Scientist: The target is a bacterial protein containing a DUF4242 domain, and the binder is a nanobody, numbered sequentially rather than by an antibody scheme.

Target: MPKYMIIHHQDPQFVSCHINLACKVCAKEKRASWKRAYYNLREGRIFCEWEAPDEDTLKEILLESGFPHGEVVEVEALTPGECAWEIFGELED

Starting nanobody: QVQLVESGGGLVQAGGSLRLSCAASGFTFSIRNMHWYRQAPGKEREWVAAILARDGETHYADSVKGRFTISRDNAKNTVYLQMNSLKPEDTAVYYCNVVNEADDGRSPQYWGQGTQVTVSA

What does the site look like?

Colleague: It spans a target strand from His8 to Gln10, a loop carrying Asp11 and Phe14, a helical face including His18, Leu21 and Val25, and the stretch from Leu63 to Gly70. Every structure and binding outcome here is computed, not measured.

Scientist: Are the binder changes N33Q and G105A tolerated without loss of affinity?

Colleague: No, predicted affinity falls. In CDR1, Asn33 hydrogen-bonds to the backbone of target Ser65, while Gly105 in CDR3 only grazes target His9. The variant has no reliable pose, and neither change can be singled out.

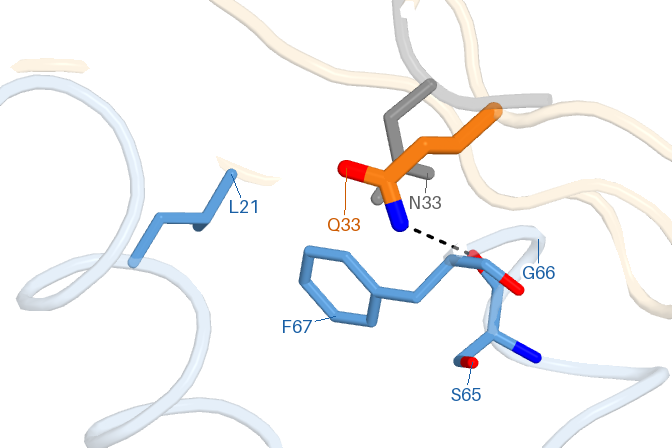
N33Q near target Ser65 and Gly66, with the old side chain gray, the new one orange and target residues blue. These views use one predicted model apiece and draw its polar contacts as dashes; a bond that most other predictions lack is treated as absent in the text.

Scientist: Compared with the starting baseline, does V99L in CDR3 bind better?

Colleague: Yes, predicted binding improves. Valine packs against target Phe14 and Pro68; the longer leucine spans target His18 and Pro68, and framework Tyr37 and Arg45 take up Phe14. That closer fit may outweigh Tyr37's lost hydrogen bond to His18. Leu99 joins the baseline.

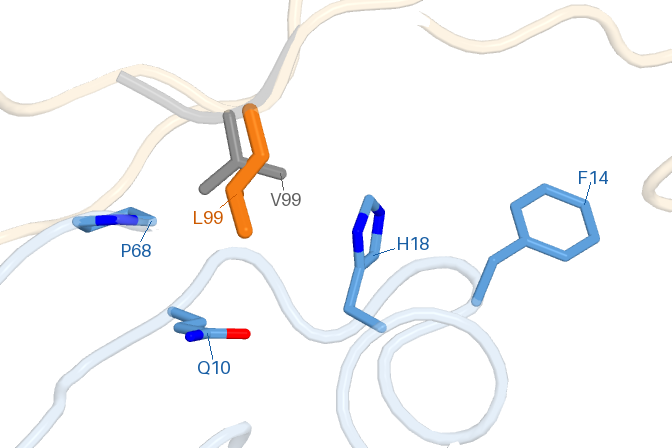
V99L among target Phe14, His18 and Pro68.

Scientist: Does Q109I in CDR3 improve complementarity?

Colleague: No, modelled binding worsens. Glutamine hydrogen-bonds to the backbone of target Asp11 and Gln13. Isoleucine adds packing on target Phe14, but only its main chain can hydrogen-bond, here to Asp11. This spot probably prefers a polar side chain.

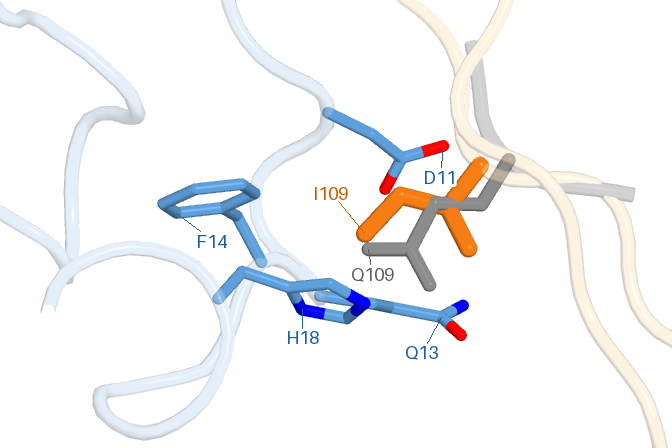
Q109I beside target Asp11, Gln13 and Phe14.

Scientist: Is L52F in CDR2 tolerated?

Colleague: No, predicted affinity drops sharply. Leucine rests on target Leu21 and Val25, whereas phenylalanine yields no convincing pose. The ring may be too bulky against that helix.

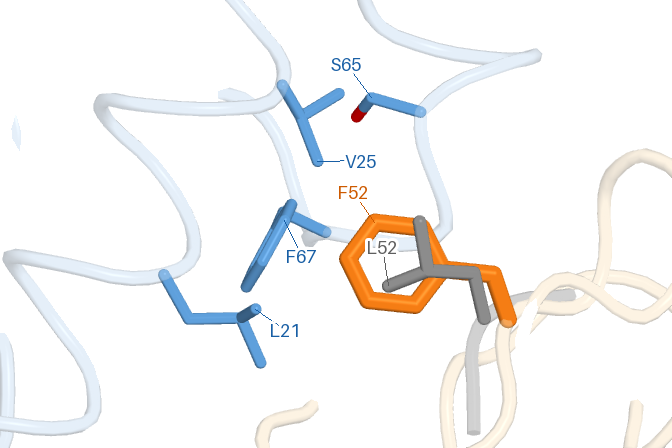
L52F near target Leu21 and Val25.

Scientist: Does N33Y bind better than the baseline?

Colleague: No, predicted binding declines. Tyrosine keeps the main-chain bond with target Gly66 and reaches target Leu21, Val25 and Phe67. But asparagine's bond to Ser65 disappears, and binder Leu52 leaves Leu21. Extra packing apparently doesn't replace a well-placed polar contact.

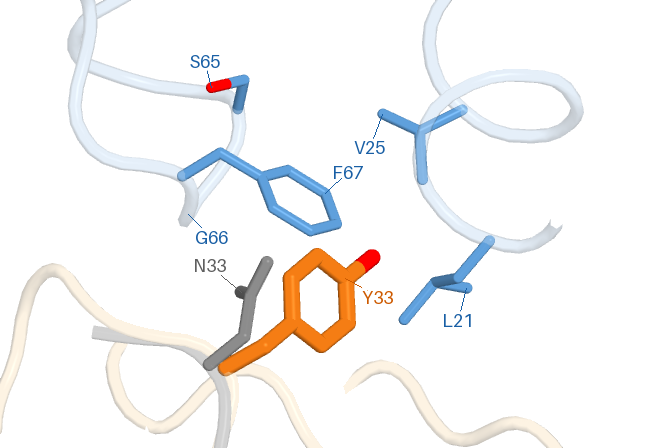
N33Y among target Leu21, Val25, Ser65 and Phe67.

Scientist: Does N33G make a better fit?

Colleague: No, computed binding is much worse, with no dependable pose. Glycine has no side chain to bond with target Ser65, and it may also loosen CDR1.

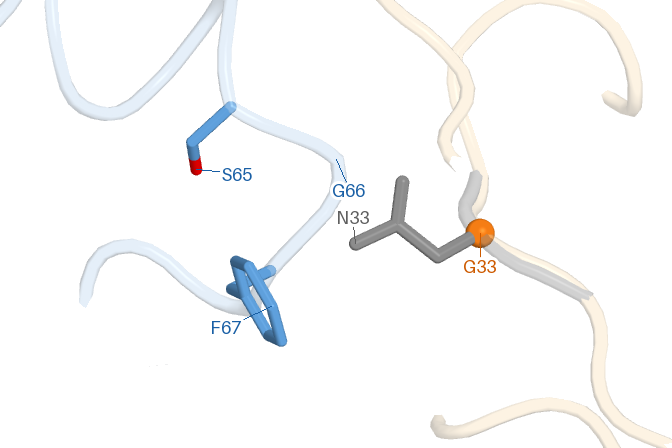
N33G laid onto the baseline's pose, beside target Ser65, Gly66 and Phe67.

Scientist: Are L52F and Q109G tolerated together?

Colleague: No, the predicted loss is large, and the pose is uncertain. Glycine gives up the side chain facing target Asp11 and Gln13, but L52F does comparable harm alone, so this step says little about Gly109.

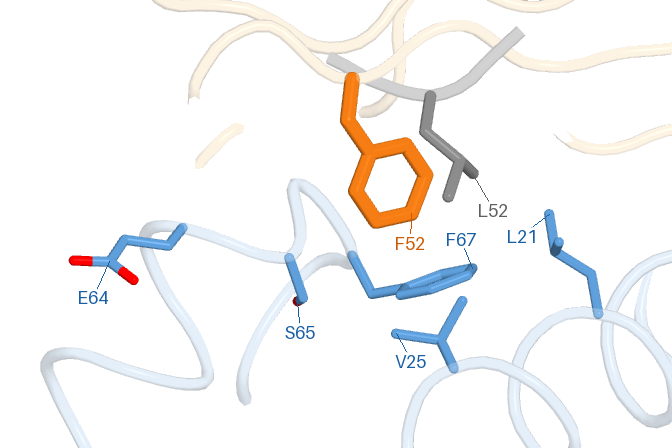
L52F with target Leu21, Val25 and Phe67.

Scientist: Against the baseline, does S107G in CDR3 help?

Colleague: No, predicted binding declines steeply. Serine packs on target Gln10 and Pro68 while its main chain pairs with target His9 and Asp11. The variant has no trustworthy pose; glycine's flexibility may make that strand-like pairing costlier.

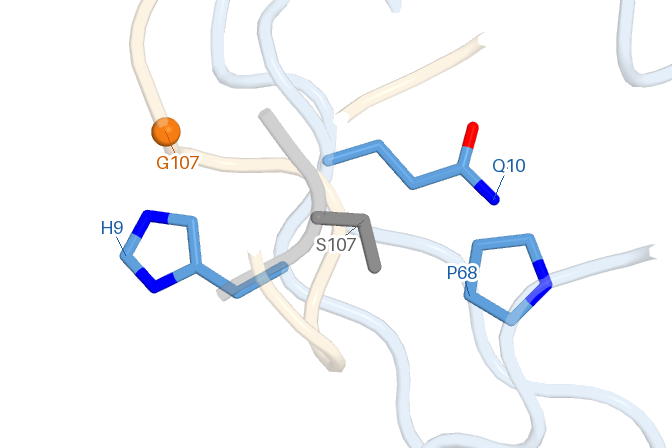
S107G laid onto the baseline's pose, near target His9, Gln10 and Pro68.

Scientist: Do L99S and E101T, both in CDR3, improve complementarity?

Colleague: No, modelled binding worsens. Ser99 gains a hydrogen bond to target Gln10 but loses leucine's packing on target His18. Thr101 merely brushes target Pro68 and His69, giving up glutamate's bonds to His69. Either change could be responsible.

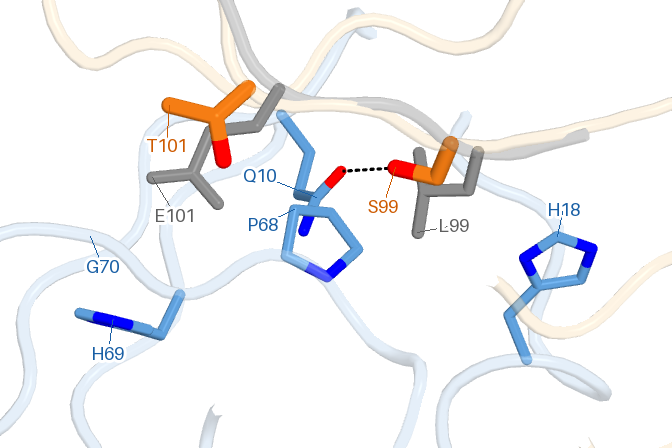
L99S and E101T near target Gln10, His18, Pro68 and His69.

Scientist: Does affinity survive R106N in CDR3?

Colleague: No, predicted affinity falls heavily. Arginine lies against target His9 and hydrogen-bonds to it, while asparagine leaves the pose unresolved. Arginine's reach, its charge or both may matter.

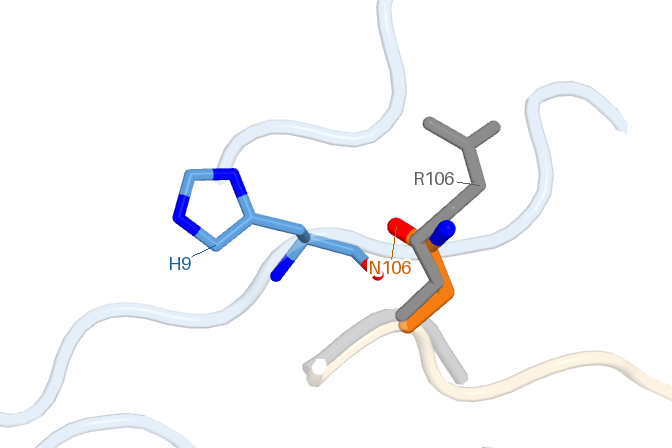
R106N beside target His9.

Scientist: How do P108T and Q109D in CDR3 compare with the baseline?

Colleague: Predicted binding improves. Pro108 hardly meets target Asp11, whereas threonine packs and hydrogen-bonds there. Asp109 trades glutamine's contacts with Asp11 and Gln13 for a hydrogen bond to target His18, and binder Arg106 gains a salt bridge with Asp11. These polar pairings plausibly help, though the credit can't be divided. Both changes carry forward.

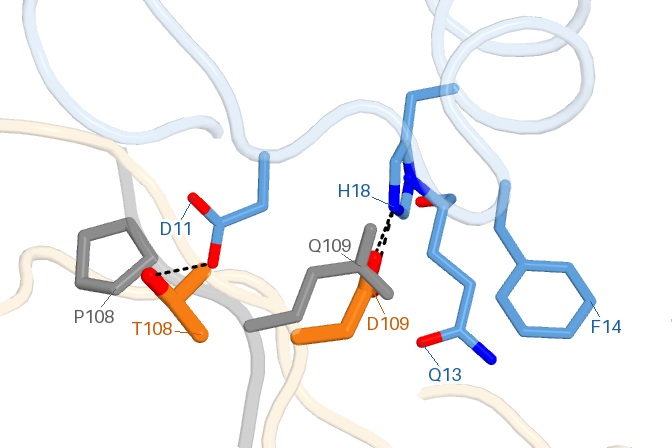
P108T and Q109D with target Asp11, Gln13 and His18.

Scientist: Do S107G and D109Y fit the interface better?

Colleague: No, computed binding is far worse. Gly107 keeps the main-chain pairing but loses its packing on target Gln10 and Pro68. Tyr109 spreads over target Asp11, Gln13, Phe14 and His18, without aspartate's bond to His18. S107G is already damaging alone, so tyrosine's share is unclear.

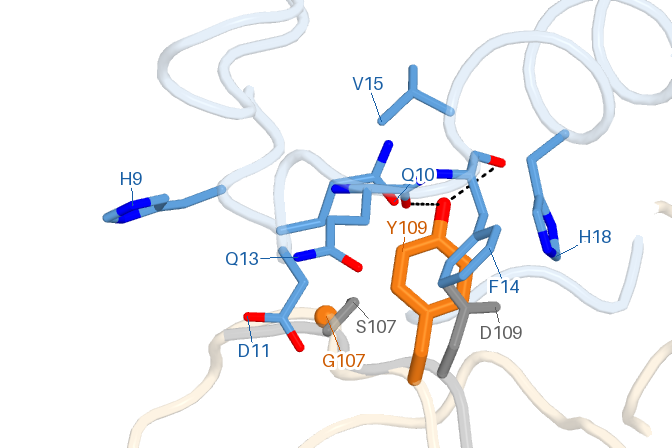
S107G and D109Y near target Gln10, Phe14 and His18.

Scientist: Is E101D tolerated?

Colleague: Yes, with predicted affinity about unchanged. The shorter aspartate loses glutamate's hydrogen bond to target His69, suggesting that bond contributes little. The baseline keeps Glu101.

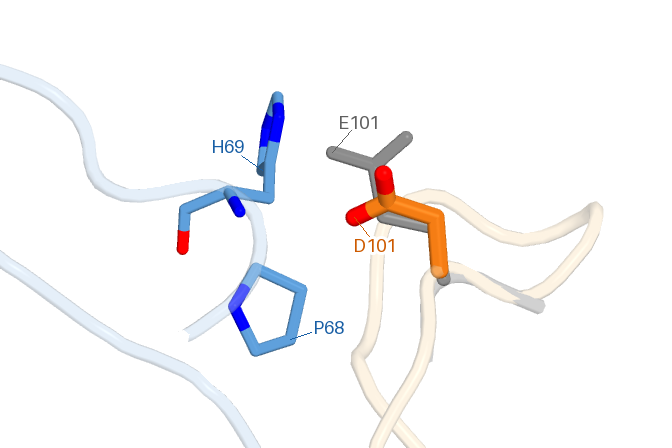
E101D beside target Pro68 and His69.

Scientist: Do L99I and D109Q outperform the baseline?

Colleague: No, predicted binding declines greatly. Ile99 keeps target His18 and Pro68 and adds Phe14, but Gln109 hydrogen-bonds to the backbone of target Gln13 instead of to His18. Binder Tyr37 and Arg45 also leave Phe14. This step doesn't separate the two changes.

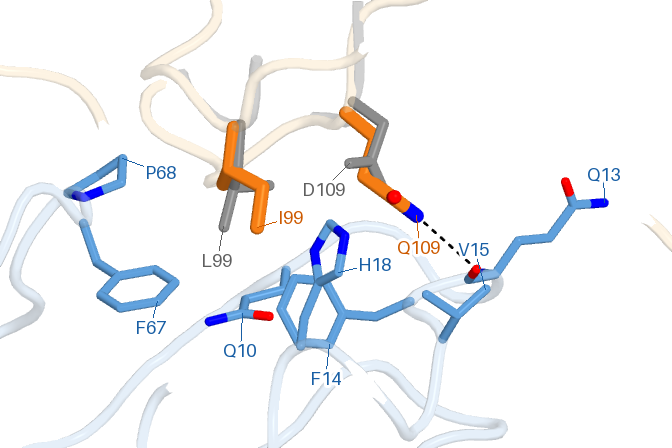
L99I and D109Q among target Gln13, Phe14, His18 and Pro68.

Scientist: Does A50I in CDR2 improve complementarity?

Colleague: No, modelled binding worsens. Alanine packs on target Leu21, yet the larger isoleucine scarcely reaches it, and binder Leu52 and His59 lose it too. The bulk seems to disturb how CDR2 sits on the helix.

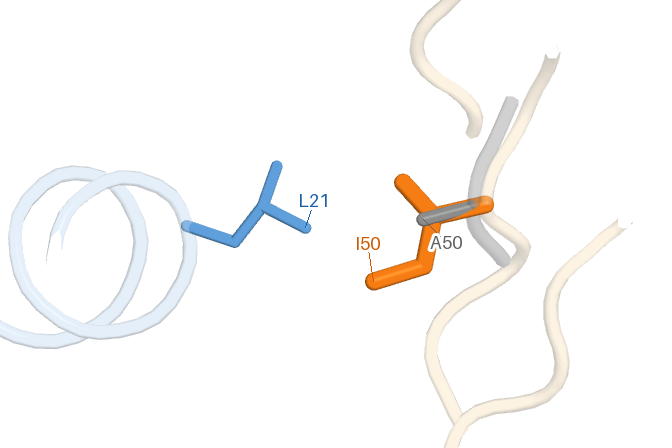
A50I beside target Leu21.

Scientist: Are A53P in CDR2 and S107Q tolerated?

Colleague: Yes, and predicted affinity even improves. Proline packs on target Gly66, which alanine only skims. Gln107 retains serine's main-chain pairing and packing, and its longer amide side chain adds hydrogen bonds to target His8 and Gln10. Either or both could explain the gain, and both enter the baseline.

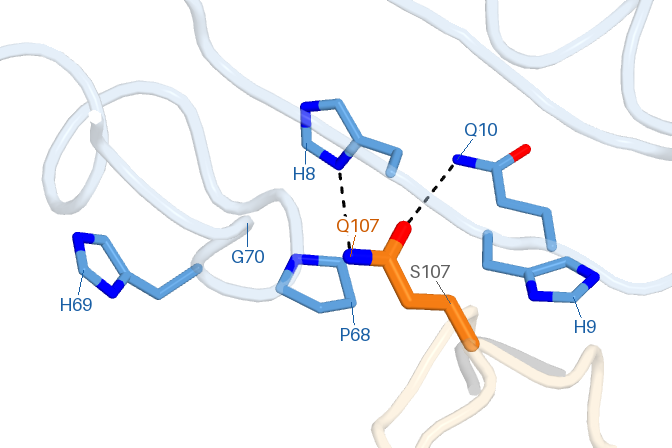
S107Q with target His8, His9, Gln10 and Pro68.

Scientist: Do L99V and T108F bind better than that baseline?

Colleague: No, predicted binding is far weaker. Val99 still touches target His18 and Pro68, and Phe108 still touches target Asp11, so their own contacts explain little. Binder Tyr37 and Arg45 again leave Phe14, and an aromatic ring may suit an acidic neighbor poorly.

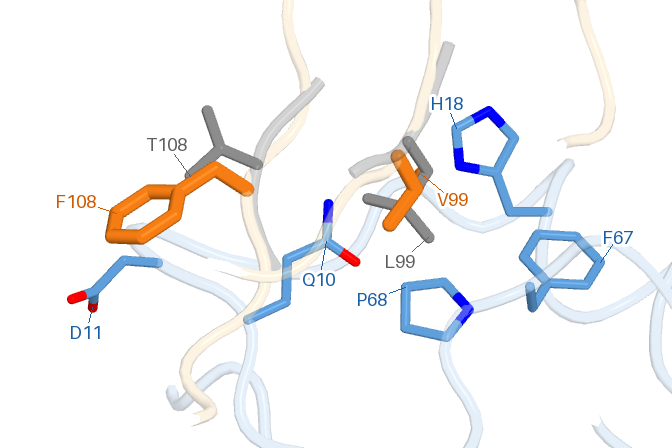
L99V and T108F near target Asp11, His18 and Pro68.

Scientist: Do L99I and Q107D improve the fit?

Colleague: No, computed binding worsens considerably. Ile99 adds target Phe67 to leucine's contacts. Asp107 keeps the bond to target His8 but loses the one to Gln10, and brings negative charge near target Asp11. Neither change is isolated, though valine and isoleucine at 99 keep appearing in weaker predictions, hinting that branching next to the backbone fits badly.

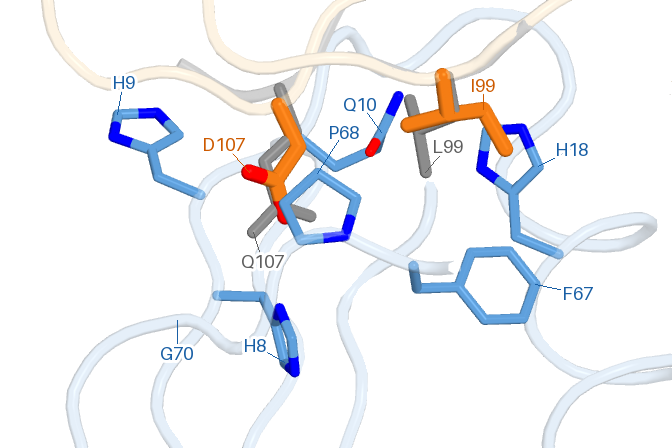
L99I and Q107D among target His8, Gln10, Phe67 and Pro68.

Scientist: Is D103P in CDR3 tolerated?

Colleague: Yes, predicted affinity is essentially unchanged. Neither residue makes lasting contact with the target, which probably explains it. Asp103 stays.

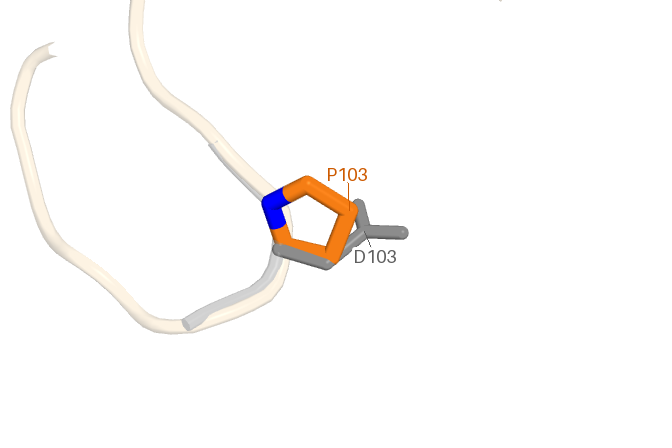
D103P, with no target residue close enough to draw.

Scientist: Which design is best overall?

Colleague: The one carrying A53P, V99L, S107Q, P108T and Q109D. It is predicted to bind far better than the start, with moderate confidence in its interface.

Final nanobody: QVQLVESGGGLVQAGGSLRLSCAASGFTFSIRNMHWYRQAPGKEREWVAAILPRDGETHYADSVKGRFTISRDNAKNTVYLQMNSLKPEDTAVYYCNVLNEADDGRQTDYWGQGTQVTVSA

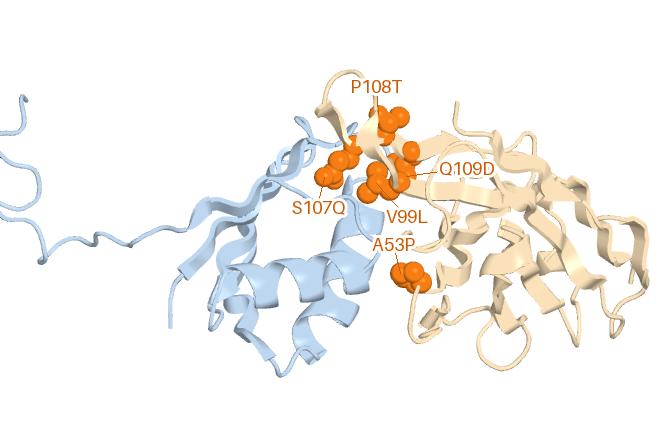
The final complex, target pale blue and binder pale orange, with side chains that differ from the start as orange spheres.

Scientist: So what does this target want from a binder?

Colleague: The predictions favor a CDR3 that pairs its main chain with target His9 and Asp11 and supplies well-placed polar side chains: Arg106 on His9, Gln107 on His8 and Gln10, Thr108 by Asp11, and Asp109 on His18. The last three are supported only by paired changes. Binder Leu99 bridges target His18 and Pro68, while framework Tyr37 and Arg45 cover target Phe14.

Elsewhere, they favor modest size: binder Asn33 bonding to the backbone of target Ser65, Ala50 and Leu52 against target Leu21 and Val25, and Pro53, also part of a pair, on target Gly66. Binder positions 101 and 103 accept the changes tried singly. The predictions argue against glycine at 33 or 107, extra bulk at 33, 50 or 52, asparagine at 106, isoleucine at 109 and, more tentatively, valine or isoleucine at 99.